The target was a putative transcriptional regulator from Pseudomonadota.

Target sequence: MKRCIVGVRQLDRPPQQGGEVPSIWFPSLASLAAVLSDDNRRLLHLIHNKQPKSLTELAELSGRKVPNLSRTLKTMADYGLVSLQRNVRDVQPTALATEFLVMLD
Starting binder sequence: SIRFKKKEVKGVTLKQWKKAVKKEFKKLGDKRLEKVGKQIVELFDKMPEDDPDWFKDAQNLFDILGLGNNFNKIILSLLNQ

The predicted pose of the binder on its target:
Amino acid sequence: MKRCIVGVRQLDRPPQQGGEVPSIWFPSLASLAAVLSDDNRRLLHLIHNKQPKSLTELAELSGRKVPNLSRTLKTMADYGLVSLQRNVRDVQPTALATEFLVMLD
Amino acid sequence: SIRFKKKEVKGVTLKQWKKAVKKEFKKLGDKRLEKVGKQIVELFDKMPEDDPDWFKDAQNLFDILGLGNNFNKIILSLLNQ
Repeated sequence: MKRCIVGVRQLDRPPQQGGEVPSIWFPSLASLAAVLSDDNRRLLHLIHNKQPKSLTELAELSGRKVPNLSRTLKTMADYGLVSLQRNVRDVQPTALATEFLVMLD
Repeated sequence: SIRFKKKEVKGVTLKQWKKAVKKEFKKLGDKRLEKVGKQIVELFDKMPEDDPDWFKDAQNLFDILGLGNNFNKIILSLLNQ
């Protein structure tokens, strides 16, 4: 539904044709694999589909603990994969991407 | 692309798979892809040989990279030995 083109800086850049460029860059293949792990992609889908109102709700839905979610979501927000809205009592995440195309060529 | 279950590829080891990845990516004749293959092998060098999740992790990585067909070609090659 929300698709994002991603690149990896560690790899040689292919010549650009057609004007398509990554909107998100990972420094390495290792960082891409860690951030876009199967579990984290499922988390992005869960956020998109269930639209939890808080990290506590997301913890209940995902089976992850709140401190783990907080760290993961901060990393994802730094990459532009989620936005975090601080409310009076809580933090509400919004998934900005759920599908990915990795540009290797 | 078609995804394999672990039971469908019994007998394929992480060591065999890493060697096959390096070989197959070199055969593609593209320096960027050869570098991708080397980086993939380096990631999996950090895993114990008997890690129960290596196959799932490998298949998932190839899928996100858009290389599912290459993953399948490698696995089929190893099964055909």

Every structure and every binding outcome reported here was computed; none was measured in a laboratory.

Trial 1 replaced a residue in the binder's second helix, with the starting design as the first reference. The Lys35Tyr variant will presumably show stronger predicted binding than the reference. Lys35 had packed against the target's Leu11 and formed a salt bridge with the target's Asp12. Tyr35 gave up that salt bridge, kept the Leu11 contact and added an H-bond to the backbone of Gln10. A likely reason is that an aromatic ring covers a leucine better than a lysine chain does. The mutation was carried forward, and the Tyr35 design became the reference.

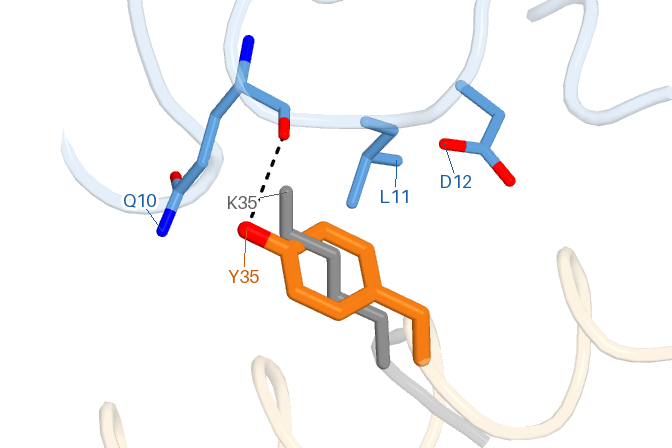
Close-up of Lys35Tyr, with the old side chain in gray, the new one in orange and target residues Gln10, Leu11 and Asp12 in blue. Here and below, any dashes link polar atoms that lie close in one sampled model; only those that persist from model to model count as bonds in the text.

Trial 2 returned to the same position with an uncharged polar residue. Computationally, the binder carrying Tyr35Gln bound unfavorably compared with the reference. The tyrosine's packing on Leu11 and its H-bond to the Gln10 backbone both disappeared, and Gln35 made no lasting contact with the target. Glutamine has no ring to lay against Leu11, which probably accounts for the loss. Tyr35 stayed.

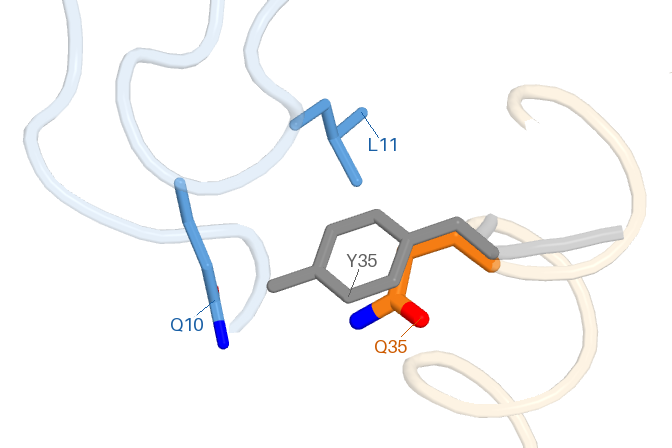
Close-up of Tyr35Gln, with target residues Gln10 and Leu11.

Trial 3 tested an acidic side chain at position 35. Swap in Tyr35Glu and the binder ends up, by prediction, a weaker binder than the reference. As with glutamine, no steady contact replaced those of the tyrosine. Glutamate is charged as well as lacking a ring, so it was presumably a poor partner for greasy Leu11. The reference was unchanged.

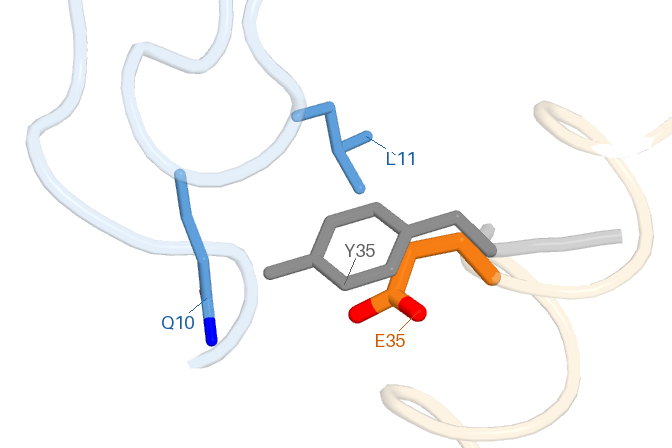
Close-up of Tyr35Glu, with target residues Gln10 and Leu11.

Trial 4 moved to the binder's fourth helix. Here Leu67Met kept predicted binding steady. Leu67 packed on the target's Leu104, and Met67 did the same. Elsewhere, the binder's Asn60 gained H-bonds to the backbone of Leu36 and to Arg41, yet these brought no visible benefit overall. The two side chains are both hydrophobic and similar in size, which fits the even result. With nothing gained, Leu67 was retained.

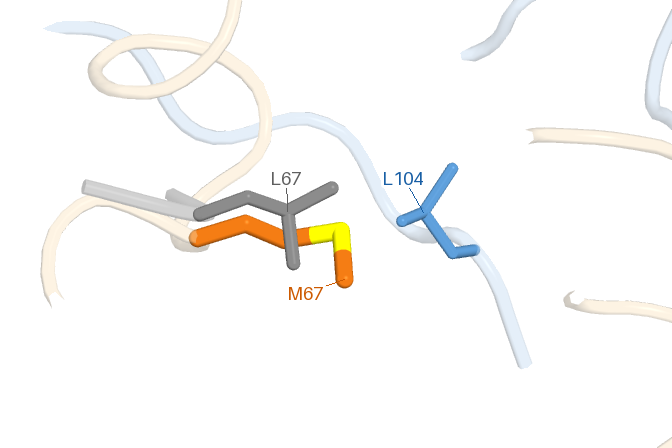
Close-up of Leu67Met, with target residue Leu104.

Trial 5 turned to the third helix. Consequence of Ile64Ser: greatly weakened predicted binding. In the reference, Ile64 packed on the target's Leu32 and Leu36. With Ser64 the model could not place the binder reliably, so no new contacts can be read. Serine is small and polar, and probably left those two leucines without a hydrophobic partner. The reference kept Ile64.

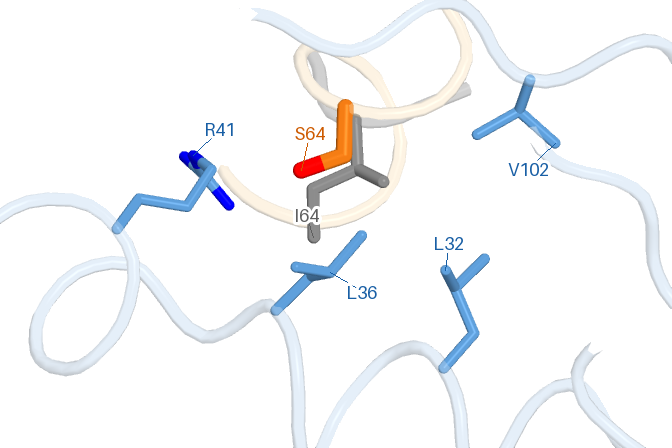
Close-up of Ile64Ser, the variant laid onto the earlier design's pose, with target residues Leu32, Leu36, Arg41 and Val102.

Trial 6 put a large aromatic residue at the same position. The Ile64Tyr mutant should, by prediction, bind the target far less avidly than the reference. Again the predicted placement was too uncertain to interpret, and the isoleucine's packing on Leu32 and Leu36 had no dependable replacement. Tyrosine is much bulkier than isoleucine and carries a hydroxyl, so it may simply not have fitted. Ile64 remained in the reference.

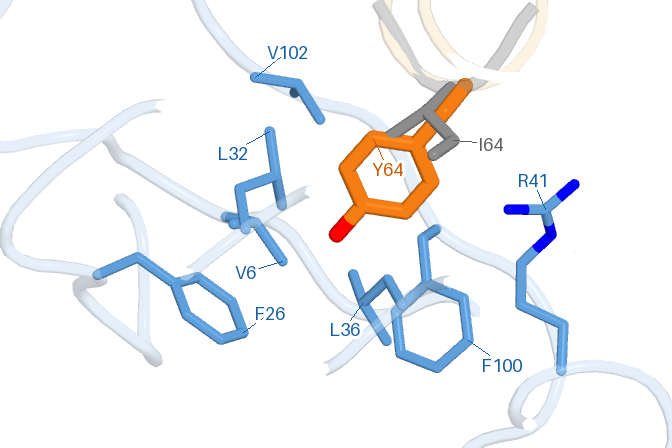
Close-up of Ile64Tyr, the variant laid onto the earlier design's pose, with target residues Val6, Phe26, Leu32, Leu36, Arg41, Phe100 and Val102.

Trial 7 changed the neighboring residue. The Leu65His variant will presumably show much weaker predicted binding than the reference. Leu65 had packed on three target residues, Leu29, Val102 and Leu104. No trustworthy pose emerged for His65. A polar ring is a poor match for three hydrophobic neighbors, which is the probable cause. Leu65 was kept.

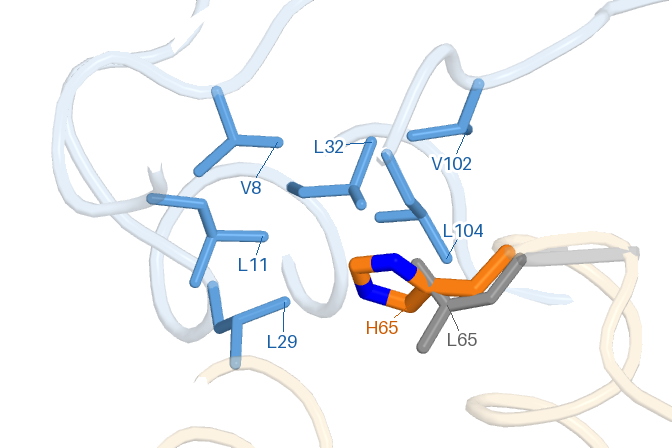
Close-up of Leu65His, the variant laid onto the earlier design's pose, with target residues Val8, Leu11, Leu29, Leu32, Val102 and Leu104.

Trial 8 went back to helix 2, one turn beyond Tyr35. Computationally, the binder carrying Gln39Val bound very unfavorably compared with the reference. Gln39 had formed an H-bond to the target's Gln10 and packed on Gln10 and Leu11. Val39 touched Leu11 and Leu29 instead. Other contacts went too: Tyr35 lost its H-bond to the Gln10 backbone, Val36 its packing on Leu11, and Leu67 its packing on Leu104. Valine is short and cannot H-bond through its side chain, so losing the polar link to Gln10 may have contributed. Gln39 stayed in place.

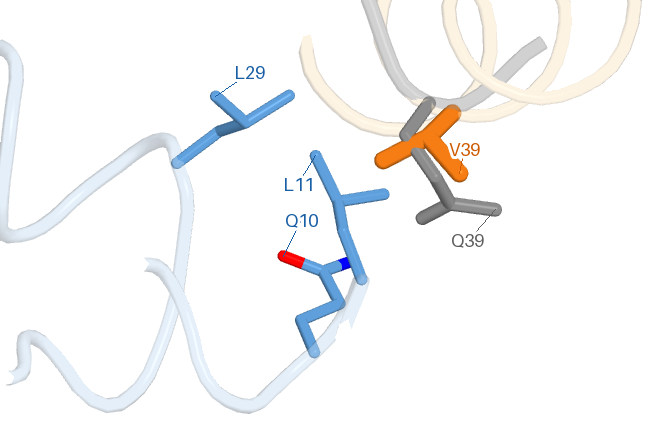
Close-up of Gln39Val, with target residues Gln10, Leu11 and Leu29.

Trial 9 tried a longer polar residue at position 64. Swap in Ile64Gln and the binder ends up a far weaker binder, according to the prediction. The isoleucine's contacts with Leu32 and Leu36 were not reliably replaced, because the pose was uncertain. Glutamine has more reach than serine but is still polar, and polarity probably counted against it here. The reference did not change.

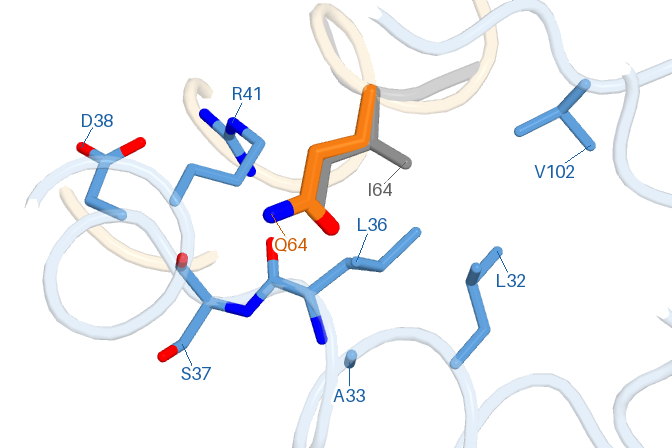
Close-up of Ile64Gln, the variant laid onto the earlier design's pose, with target residues Leu32, Ala33, Leu36, Ser37, Asp38, Arg41 and Val102.

Trial 10 enlarged a hydrophobic residue farther along helix 2. Here Leu43Phe kept predicted binding steady. Leu43 packed on the target's Leu29 and Ala30, and so did Phe43. The binder's Arg32 also gained packing on Asp105, without a clear overall benefit. Both side chains are hydrophobic, and this spot apparently had room for the larger one. Leu43 was retained.

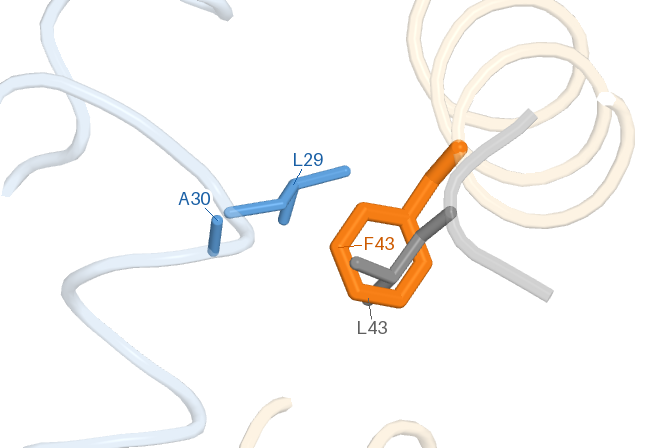
Close-up of Leu43Phe, with target residues Leu29 and Ala30.

Trial 11 placed asparagine at position 64. Consequence of Ile64Asn: severely weakened predicted binding. The model once more gave no dependable placement, leaving the packing on Leu32 and Leu36 without a successor. Asparagine is polar and offers little hydrophobic surface, a plausible reason for the drop. Ile64 remained.

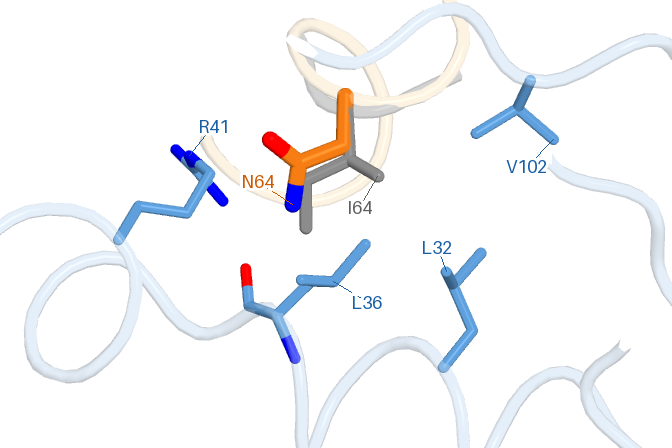
Close-up of Ile64Asn, the variant laid onto the earlier design's pose, with target residues Leu32, Leu36, Arg41 and Val102.

Trial 12 removed a positive charge near the start of helix 2. The Arg32Leu mutant should, by prediction, bind the target far less avidly than the reference. Arg32 had made only slight contact with the target's Asp12, Arg13 and Asp105, and the variant's pose was not reliable. So large a drop is more than those light contacts explain. One possibility is that the arginine's charge was favorable beside two aspartates, something leucine cannot offer. Arg32 was kept.

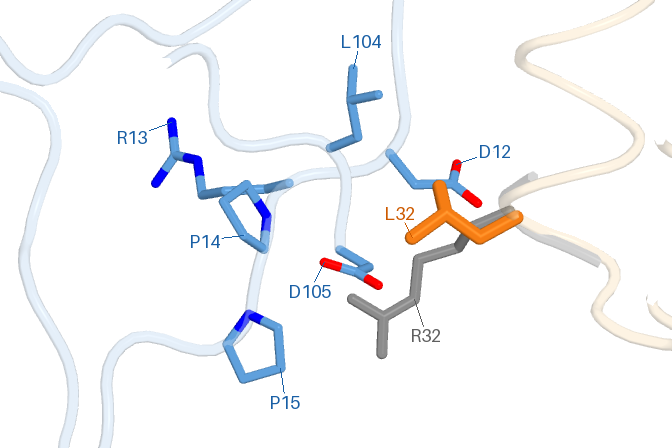
Close-up of Arg32Leu, the variant laid onto the earlier design's pose, with target residues Asp12, Arg13, Pro14, Pro15, Leu104 and Asp105.

Trial 13 kept position 65 hydrophobic but made it larger. The Leu65Phe variant will presumably show much weaker predicted binding than the reference. The binder was modelled in a different pose, with Phe65 against the target's Asp90 and Val91 rather than Leu29, Val102 and Leu104. The ring was perhaps too big for the space leucine had filled. Leu65 stayed.

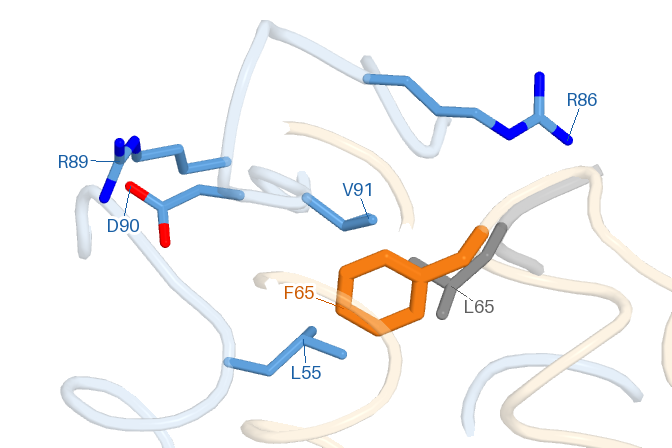
Close-up of Leu65Phe, the old binder laid onto the new pose, with target residues Leu55, Arg86, Arg89, Asp90 and Val91.

Trial 14 put an aromatic residue at position 39. Computationally, the binder carrying Gln39Phe bound very unfavorably compared with the reference. Here too the pose shifted: Phe39 lay against the target's Arg89, and the contacts with Gln10 and Leu11 were gone. A bulky, nonpolar ring was probably a poor substitute for glutamine beside polar Gln10. The reference kept Gln39.

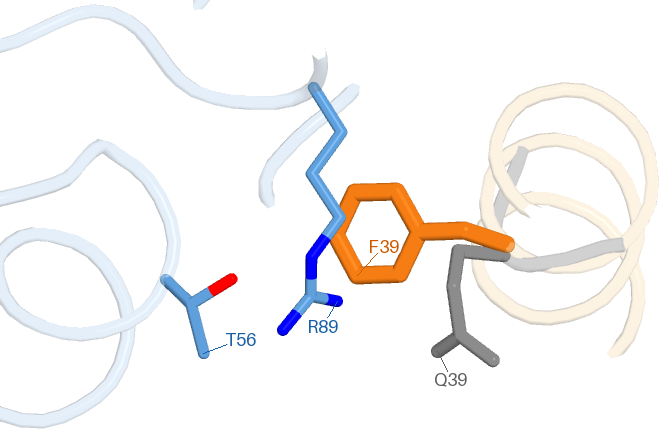
Close-up of Gln39Phe, the old binder laid onto the new pose, with target residues Thr56 and Arg89.

Trial 15 introduced a positive charge at the same position. Swap in Gln39Lys and the binder ends up, by prediction, a stronger binder than the reference. Lys39 still packed on Gln10 and Leu11, but the H-bond from residue 39 to Gln10 was lost, as was Tyr35's H-bond to the Gln10 backbone. The contacts therefore do not explain the gain. Lys39 joined Tyr35 in the new reference.

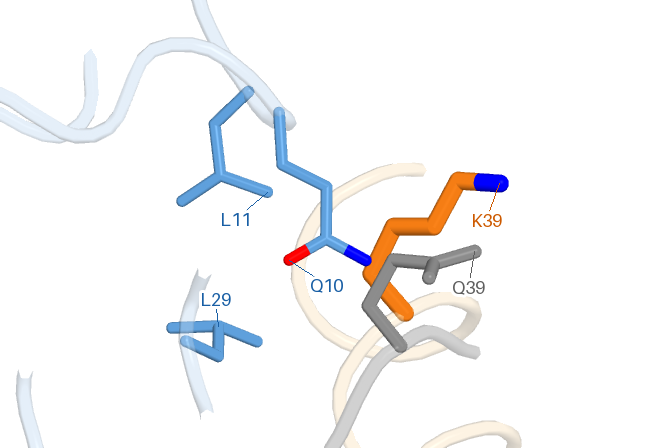
Close-up of Gln39Lys, with target residues Gln10, Leu11 and Leu29.

Trial 16 reversed that charge. Here Lys39Glu lowered predicted binding. Glu39 formed an H-bond to Gln10 and packed on Leu11, though no longer on Gln10, while Tyr35 regained its H-bond to the Gln10 backbone. More H-bonds thus accompanied a poorer result. The change of charge may matter, but no contact shows how. Lys39 was retained.

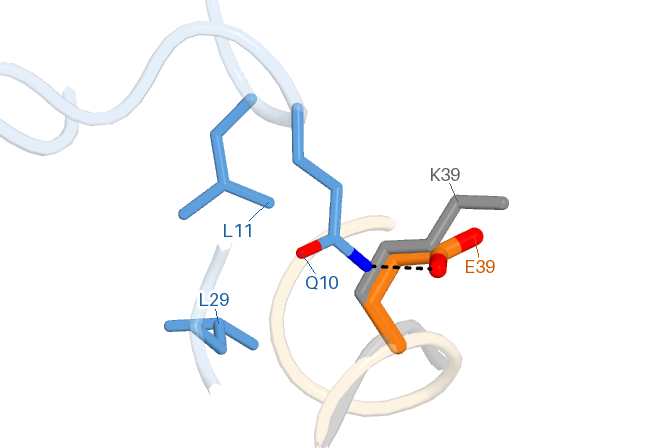
Close-up of Lys39Glu, with target residues Gln10, Leu11 and Leu29.

Trial 17 tested a charged residue at position 65. Consequence of Leu65Lys: drastically weakened predicted binding. Leucine's packing on Leu29, Val102 and Leu104 had no reliable replacement, since the pose was uncertain. Placing a charge among hydrophobic residues is costly, and that probably applied here. Leu65 remained.

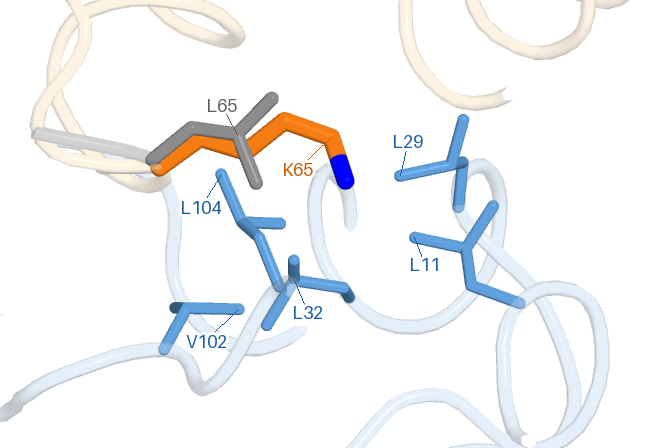
Close-up of Leu65Lys, the variant laid onto the earlier design's pose, with target residues Leu11, Leu29, Leu32, Val102 and Leu104.

Trial 18 put a charged residue at position 67. The Leu67Arg mutant should, by prediction, bind the target less avidly than the reference. Leu67 had packed on Leu104, whereas Arg67 only grazed it. Trading a hydrophobic side chain for a charged one likely cost that packing. The reference stood.

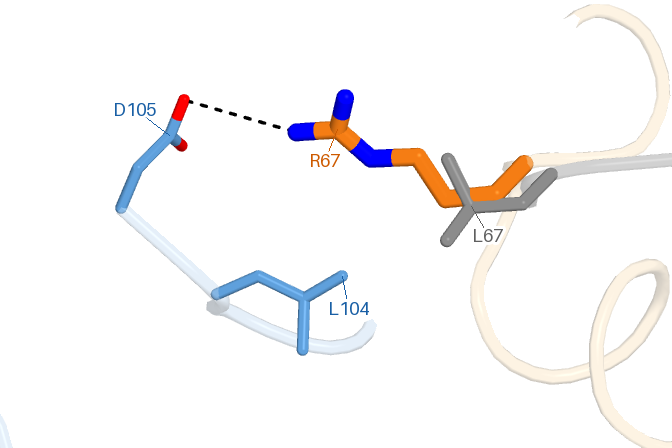
Close-up of Leu67Arg, with target residues Leu104 and Asp105.

The best design overall was therefore the one from trial 15, carrying Lys35Tyr/Gln39Lys. Its predicted binding was far better than that of the starting design.

Final binder sequence: SIRFKKKEVKGVTLKQWKKAVKKEFKKLGDKRLEYVGKKIVELFDKMPEDDPDWFKDAQNLFDILGLGNNFNKIILSLLNQ

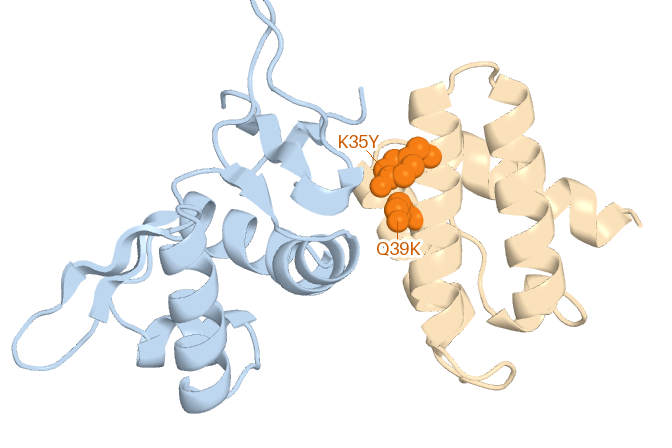
The whole final complex, with the target in pale blue, the binder in pale orange and the side chains that differ from the start as orange spheres.

The predictions favor a binder that sets a hydrophobic core against this target and places polar or charged groups around it. Ile64, facing Leu32 and Leu36, and Leu65, facing Leu29, Val102 and Leu104, were the least tolerant positions: every replacement tried there was far worse, whether polar or a larger aromatic. Position 43 accepted leucine or phenylalanine against Leu29 and Ala30. Position 67 accepted leucine or methionine against Leu104, but not arginine.

At position 35, tyrosine over Leu11 was favored above lysine, glutamine and glutamate. At position 39, lysine did best beside Gln10 and Leu11; valine and phenylalanine are to be avoided, and glutamate was weaker than lysine for reasons the contacts leave open. Arg32 is worth keeping: in the final model it formed a salt bridge with Asp12, and its one tested replacement, leucine, was far worse. The final model also showed salt bridges from the binder's Arg3 to Asp38 and from its Asp63 to Arg41, but neither position was tested.